Target, a DUF1249 domain-containing protein from Rhodanobacteraceae: MTTLQLSPERLLSRRFVWLMDLYEENFNRLEKLFSPSTLVPDRYRSSVHDGFDVLLEIVERHAYTTEVRLSYDLLDPATGLHTPSAMLRIYADARVAEATHCLPGRQLVDVLGPFPAARTVVEHRLRMNTFLSRWLDYLSGHGHGTHTLMIDGAAAGADLAAGEEAGAVPGG

Starting nanobody (VHH): QVQLVESGGGLVQAGGSLRLSCAASGSKIARHSGGWYRQAPGKQRELVAAINFTDFTYYADSVKGRFTLSRDNAKNTVYLQMNSLKPEDTAVYYCNVRGGESYWGQGTQVTVSS

The predicted pose of the binder on its target:
Amino acid sequence: MTTLQLSPERLLSRRFVWLMDLYEENFNRLEKLFSPSTLVPDRYRSSVHDGFDVLLEIVERHAYTTEVRLSYDLLDPATGLHTPSAMLRIYADARVAEATHCLPGRQLVDVLGPFPAARTVVEHRLRMNTFLSRWLDYLSGHGHGTHTLMIDGAAAGADLAAGEEAGAVPGG
Amino acid sequence: QVQLVESGGGLVQAGGSLRLSCAASGSKIARHSGGWYRQAPGKQRELVAAINFTDFTYYADSVKGRFTLSRDNAKNTVYLQMNSLKPEDTAVYYCNVRGGESYWGQGTQVTVSS
């Protein structure tokens, strides 16, 4: 392959394949980090020494998809919203996870318009899901895991508090 | 382990049509991402068409409007309908399916004569 001489069509094709790889890798990162597939719908908090708390919310669970919110417990005083924050969709049957948007209330059409070119969609998705991959790696590298995850507040599941039971929660 | 069986290739006259099939065995591939690549002699393998787990589709510019990718989840099969075939479409076509790992078929020859 001659370096530096890829056609625009071949560059888009490579980005599309990279995006598919990234979705699969993010599924593995997320399952390894917090194993959301093992959690009941609720709000969770992960705390580590010398770091911001991470909030994980299992927003909805359907037959083969799960909607998850991931954020730091760090309020932006200008907006009153936790930041950074990402909405994730996990497709258990396909073994992929995607960041669907990284700002509350914004849809793809709000960011890119109603009929964006395929290249624009792929590039936007790559940026969001690359951010997610770096964020998940950072969390894993700074001590977060299933062992640091606890139910946040007085929500359902009060019989077991994450992090107080001695054995590890089985993954999977 | 997923194994892929491609079929539907062959010899066809320019302007004709073929329908490639890629059937998976050993595991269900419903909602998996998949697609078709092709490789002509002396050329690099190129992505022709792909469909992801949300049914978002991609087509190479050289085939857009002529080729249609679809899948039948009940049959564990991905299809590539190839219309208005040109001699430049002559290649070995490979099915690719993703499901935690990347799986490839052995290839099916498509030859378009003028």
């Amino acid at each position: 392959m001659t370096t530096l001489q890829l056609s625009p069509e071949r560059l888009l094709s490579r980005r599309f394949v990279w995006l598919m790889d990234l979705y699969e890798e993010n599924f593995n990162r997320l399952e390894k980090l917090f194993s959301p597939s093992t959690l009941v719908p609720d709000r969770y908090r992960s705390s580590v020494h010398d770091g911001f708390d991470v909030l994980l919310e299992i927003v909805e669970r359907h037959a083969y998809t799960t909607e998850v919110r991931l954020s730091y417990d760090l309020l932006d005083p200008a907006t009153g919203l936790h930041t950074p924050s990402a909405m994730l969709r996990i497709y258990a049957d396909a073994r992929v996870a995607e960041a669907t948007h990284c700002l509350p209330g914004r849809q793809l059409v709000d960011v890119l318009g109603p009929f964006p070119a395929a290249r624009t969609v792929v590039e936007h998705r790559l940026r969001m899901n690359t951010f997610l991959s770096r964020w998940l790696d950072y969390l894993s590298g700074h001590g977060h895991g299933t062992h640091t995850l606890m139910i946040d507040g007085a929500a359902a599941g009060a019989d077991l508090a994450a992090g107080e039971e001695a054995g590890a929660v089985p993954g999977g | 382990q997923v194994q892929l069986v491609e079929s539907g290739g062959g010899l066809v006259q320019a302007g004709g049509s073929l329908r490639l099939s890629c059937a998976a065995s050993g595991s269900k591939i419903a909602r998996h991402s998949g697609g078709w690549y092709r490789q002509a002699p002396g050329k690099q393998r190129e992505l022709v068409a792909a469909i992801n787990f949300t049914d978002f589709t991609y087509y190479a510019d050289s085939v857009k409007g002529r080729f249609t990718l679809s899948r039948d989840n009940a049959k564990n099969t991905v299809y590539l309908q190839m219309n208005s075939l040109k001699p430049e479409d002559t290649a070995v076509y490979y099915c690719n399916v993703r499901g935690g790992e990347s799986y490839w078929g052995q290839g099916t020859q498509v030859t378009v004569s003028s």

The site combines helical target residues (including L12, F16, M20, D21, V121 and R125) with strand residues Y91 and V96 and loop residues Y64, D93 and A94. Initially, the nanobody's CDR1 meets target D93 and A94, CDR2 covers the hydrophobic surface around target F16 and Y91, and R98 in CDR3 forms salt bridges with target D21 and E24. Numbering is sequential along each chain, without an antibody scheme, and residues belong to the nanobody unless marked as the target's. All structures and outcomes described here are computed, and none has been measured. Each mutant is built on and compared with the parent sequence, the best design up to that point.

N52F/Y58E alters CDR2, where N52 makes no stable contact and Y58 lies against target L12, S13 and F16. The mutant underperforms in silico. It cannot be placed reliably on the target, so the cause is uncertain, although glutamate is a poor chemical match for that largely nonpolar patch.

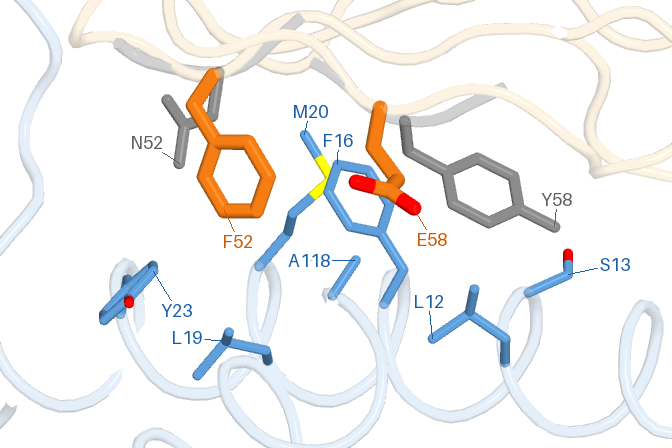
N52F and Y58E near target L12, F16 and L19, with old side chains in gray, new ones in orange and target residues in blue. Throughout, dashed lines are the polar contacts of just the one model drawn; the description keeps to bonds found in a majority of the models.

T54R/G100K introduces positive charges at T54, which touches target Y91, and at G100 in CDR3, which grazes target R95. Predicted affinity decreases, and no dependable binding mode emerges. Repulsion is plausible, since target R89 and R125 lie near position 54 and target R95 near position 100.

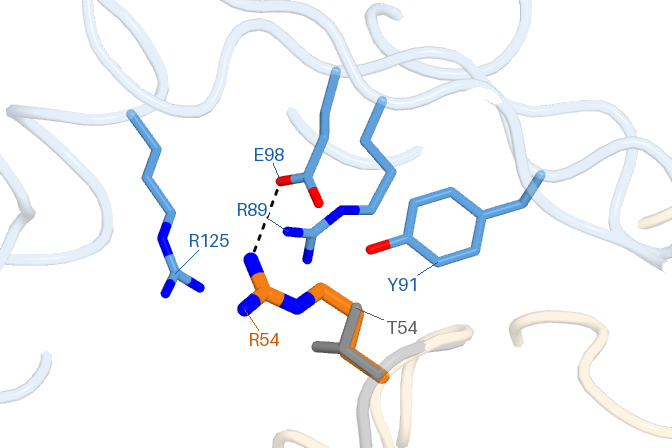
T54R with target R89, Y91, E98 and R125.

In H32Y/F53P, the replaced histidine contacts target A94, and the phenylalanine rests on target Y23, Y91, V96 and E98. The pair is computed to be unfavorable. With the complex poorly defined, neither mutation can be singled out.

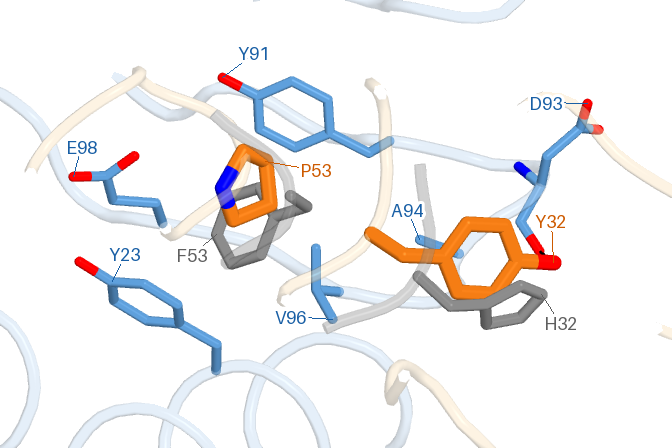
H32Y and F53P with target Y23, Y91, D93, A94 and V96.

N52F/G100K combines mutations at two peripheral positions, N52 having no lasting contact and G100 only brushing target R95. This combination is predicted to diminish binding. Its placement is again uncertain, leaving no contacts to explain the result.

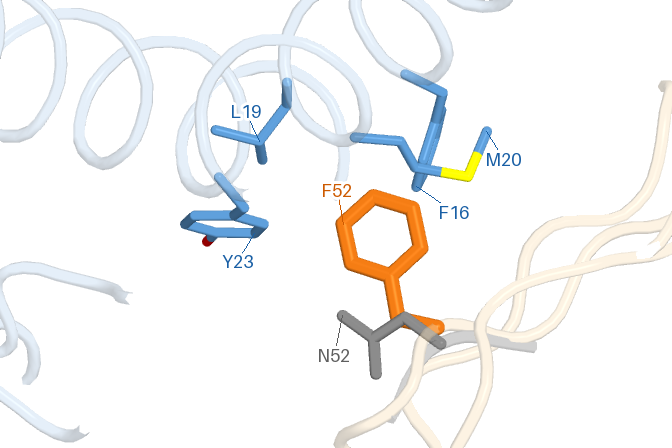
N52F with target F16, L19, M20 and Y23.

R31T/N52D/T54D replaces R31, which forms a salt bridge with target D93, together with the unengaged N52 and with T54, which sits against target Y91. Predicted affinity increases greatly, and this mutant becomes the parent sequence. The pose shifts: T31 hydrogen-bonds to target D93, both aspartates form salt bridges with target R125, and framework L47 meets target L12, S13 and F16. Charge pairing at target R125 probably outweighs the proximity of D54 to target E98, but the individual contributions are unresolved.

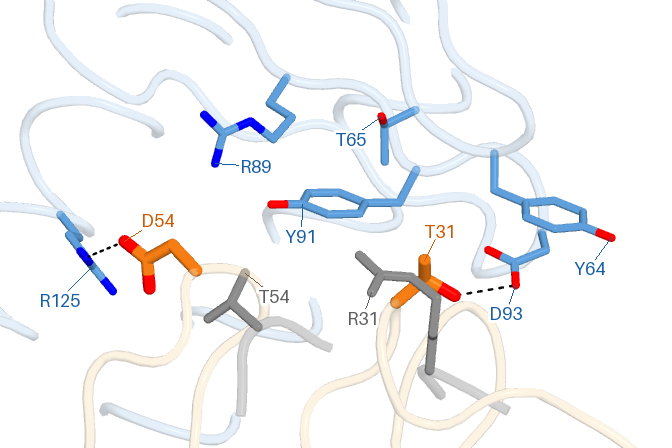
R31T and T54D with target R89, Y91, D93 and R125.

S33L/Y58E changes S33, at the edge of target F16 and M20, and Y58, which now contacts target F16, A118, V121 and V122 and hydrogen-bonds to target R125. The mutant underperforms by a wide margin in silico. L33 reaches target M20, but E58 touches only target L12 and F16, and framework contacts with target R10 and F16 disappear. Loss of the ring's broad packing is the likelier cause.

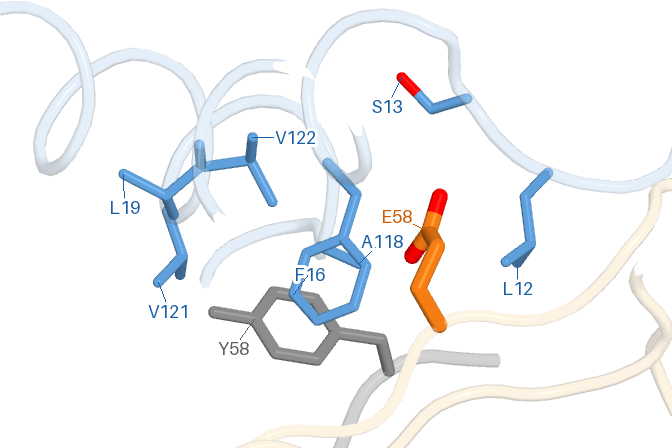
Y58E with target L12, F16, A118, V121 and V122.

T31N/S33L is confined to CDR1, where T31 hydrogen-bonds to target D93 and S33 scarcely reaches target F16 and M20. It is predicted to boost binding and is adopted as the parent sequence. N31 keeps the hydrogen bond and adds packing against target Y91, while L33 contacts both target F16 and M20. S27 and the K28 backbone also gain hydrogen bonds to target D93. Better hydrophobic filling and a more closely engaged loop may both contribute.

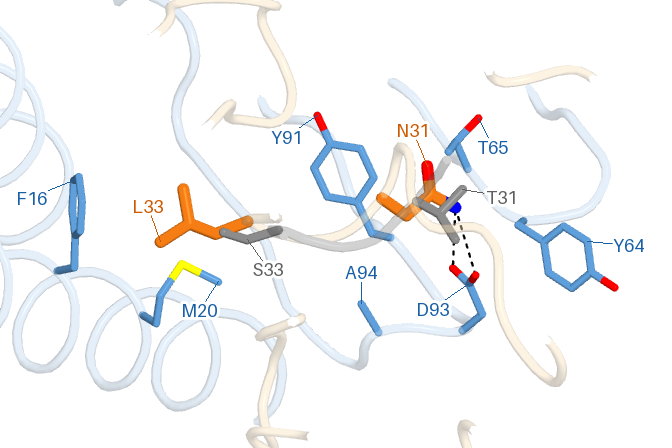
T31N and S33L with target F16, M20, Y91 and D93.

D52F/Y58E removes the D52 salt bridge with target R125 and the Y58 ring that covers target F16, A118 and V122. The result is computed to be strongly unfavorable. F52 settles against target F16, L19 and V122, while E58 contacts target L12 and A118 but not F16. The added ring apparently cannot offset the combined losses.

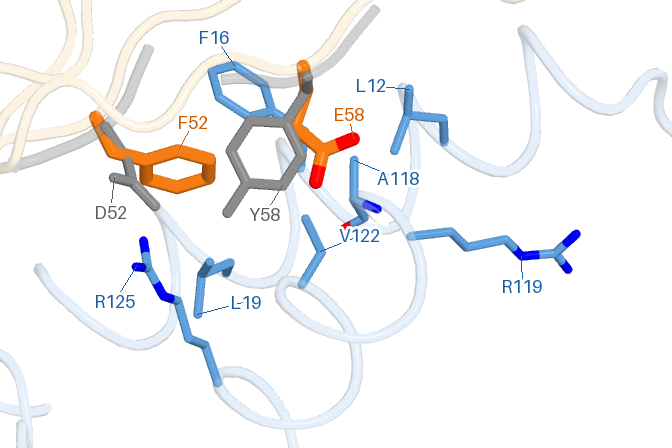
D52F and Y58E with target F16, L19, A118, V122 and R125.

K28F/Y58W mutates K28, which leans on target Y64 and hydrogen-bonds through its backbone to target D93, and enlarges the Y58 ring beside target F16, A118 and V122. Predicted affinity falls sharply, and the model yields no trustworthy complex. Tryptophan may fit the tyrosine's space poorly, though K28F could equally be responsible.

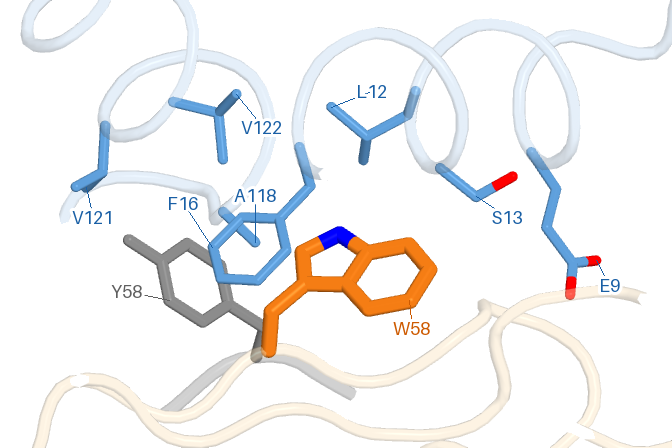
Y58W with target L12, F16, A118 and V122.

K28V/Y58A/R98Y shortens the same two residues and replaces R98, which lies along target V17 and M20 and pairs with target D21. In silico, the mutant greatly underperforms the parent sequence. No reliable pose is obtained; tyrosine cannot form the salt bridge, but the effect of that loss cannot be separated from the truncations.

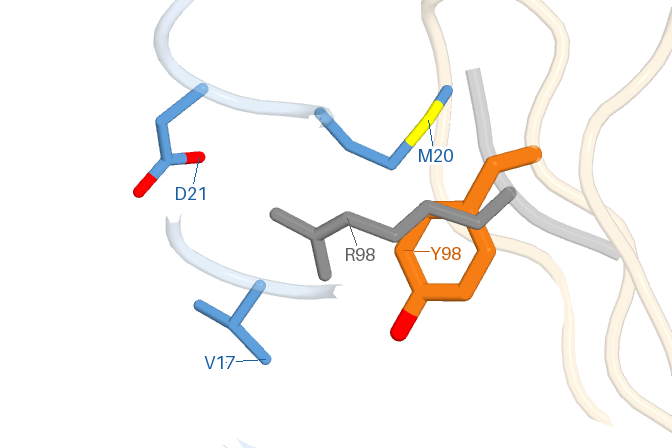
R98Y, laid onto the parent sequence's pose, with target V17, M20 and D21.

F53Y/Y58M adds a hydroxyl to F53, which contacts target M20, Y23, Y91, V96 and E98, and replaces Y58 over target F16, A118 and V122. These mutations are predicted to diminish binding substantially. Y53 loses target M20 and E98, M58 trades target V122 for L12, and L47 leaves target F16. Hydrophobicity alone may be insufficient at position 58, although Y53 confounds the comparison.

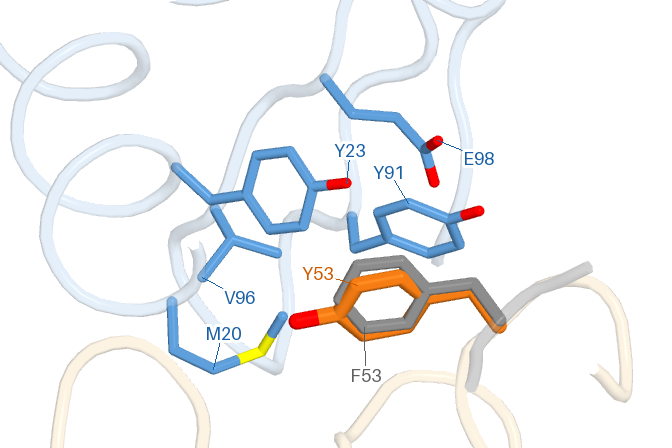
F53Y with target M20, Y23, Y91, V96 and E98.

D52Q/F53V neutralizes D52, a partner of target R125, and shrinks F53 within its broad patch around target Y91. A large decrease in predicted affinity follows. Q52 touches target F16 and L19 and hydrogen-bonds to target Y23 and R125, whereas V53 retains only target Y91. S27 and K28 lose their hydrogen bonds to target D93, and L33 leaves target F16, suggesting that a loosened CDR1 contributes.

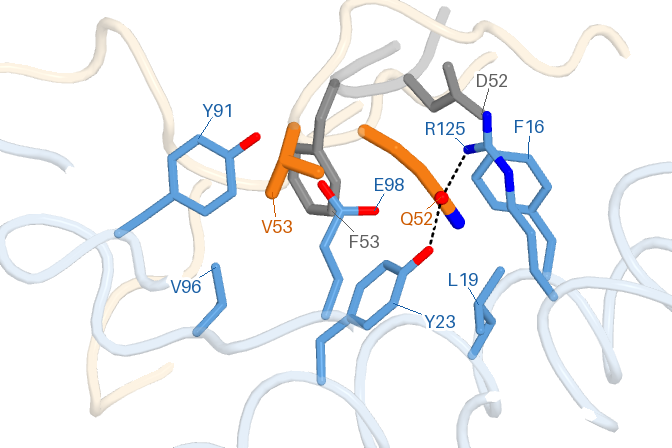
D52Q and F53V with target F16, L19, Y23, Y91 and R125.

K28L/F56V replaces K28, beside target Y64 and D93, and F56, which covers target A118 and V121. The change is computed to be highly unfavorable. L28 makes no persistent contact, S27 releases target D93, and V56 only skims target R125. Both CDR1 anchoring and helix packing appear to suffer.

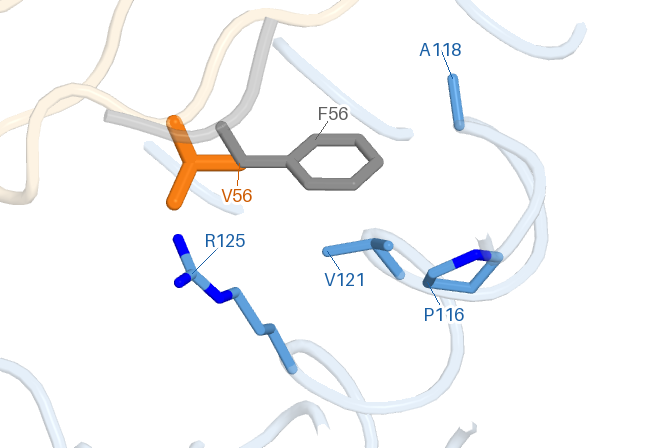
F56V with target A118, V121 and R125.

D52F/F53P gives up the D52 salt bridge with target R125 and the F53 contacts with target M20, Y23, Y91, V96 and E98. The mutant outperforms in silico and becomes the parent sequence. F52 lies against target F16 and L19, and P53 keeps target Y91. D54 still pairs with target R125, losing its bridge to target R89 but also its proximity to target E98. Proline may shape the loop to suit the relocated ring. F52 and P53 each appeared in earlier underperforming mutants, so their value seems to depend on context.

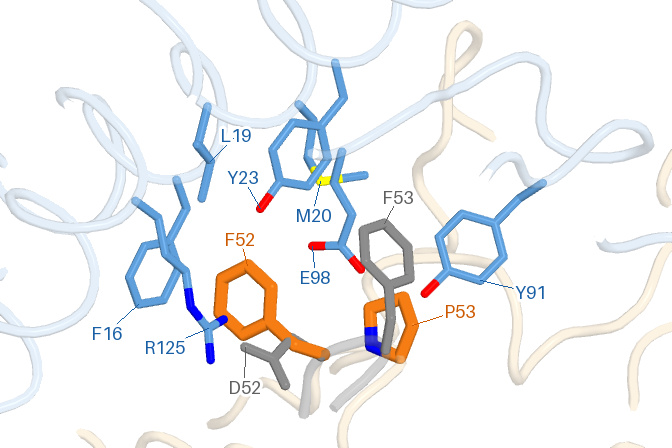
D52F and F53P with target F16, L19, Y91 and R125.

H32Y/F56Y/Y58E alters H32 at target A94, F56 at target A118 and V121, and Y58 at target L12, F16 and A118. Predicted affinity decreases. Y32 keeps target A94 and adds a hydrogen bond to the target D93 backbone, but Y56 exchanges target A118 for R125, and E58 retains only target F16. Reduced coverage of the helices probably outweighs the new bond.

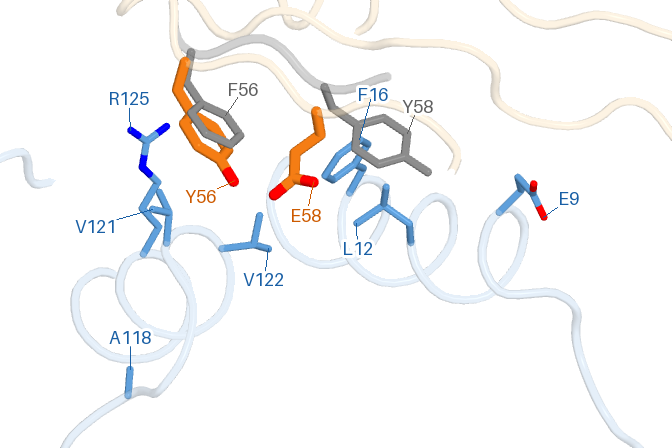
F56Y and Y58E with target L12, F16, A118, V121 and R125.

K28Q/N31I/G100K changes K28, at target Y64 and D93; N31, which touches target Y91 and hydrogen-bonds to target D93; and G100, now hydrogen-bonded backbone to backbone with target A94. The combination is predicted to diminish binding severely. In a shifted pose, the Q28 backbone bonds to target Y64, I31 is disengaged, and K100 lies against target R95. H32 gains a hydrogen bond to target D93, but those from positions 27, 28 and 31 vanish, a plausible source of the decline.

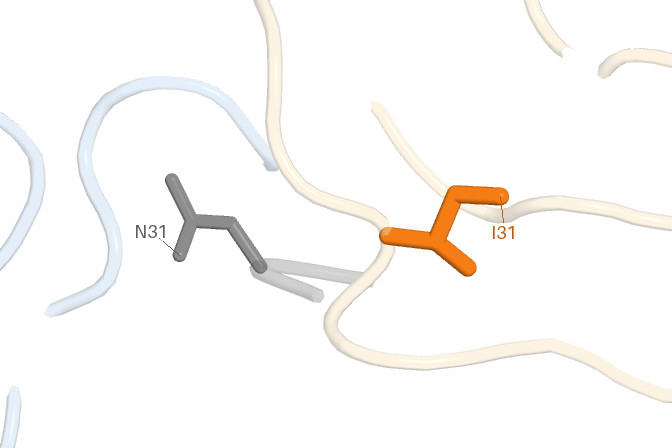
N31I, with the parent sequence laid onto the new pose and no target residue near enough to draw.

The best design overall carries R31N/S33L/N52F/F53P/T54D, far outperforms the starting nanobody in silico, and has a confidently predicted interface.

Final sequence: QVQLVESGGGLVQAGGSLRLSCAASGSKIANHLGGWYRQAPGKQRELVAAIFPDDFTYYADSVKGRFTLSRDNAKNTVYLQMNSLKPEDTAVYYCNVRGGESYWGQGTQVTVSS

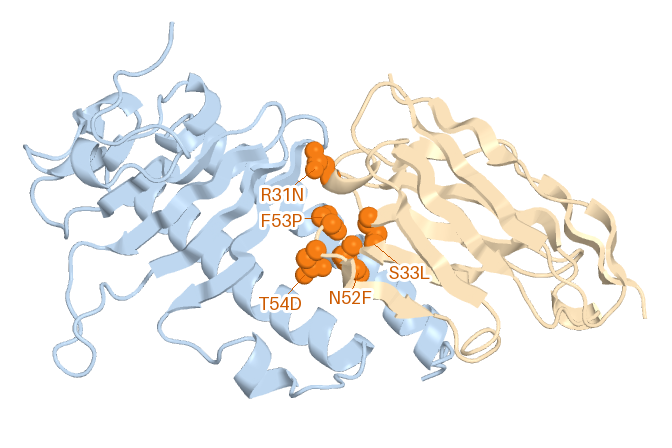
The final complex, with the target in pale blue, the nanobody in pale orange and side chains that differ from the start as orange spheres.

For this target, the predictions favor hydrophobic coverage of F16 and its neighbors, bordered by polar anchors. L33, L47, A50, F52 and Y58 surround target F16, F56 covers target A118 and V121, and P53, adopted together with F52, meets target Y91. Target D93 is best served by hydrogen bonds from S27, the K28 backbone and a small polar side chain at position 31. The favored charge pairs are an acid at position 54 for target R125 and arginine at position 98 for target D21, while framework Q44 and the R45 backbone hold target R10.

The predictions argue against replacing Y58, whether with glutamate, alanine, methionine or tryptophan, and against replacing K28 or F56. They likewise disfavor tyrosine at position 32, isoleucine at position 31 and positive charge at positions 54 or 100. Because every mutant combines mutations, these preferences are inferences, best supported where the pattern recurs, as it does for Y58 and K28.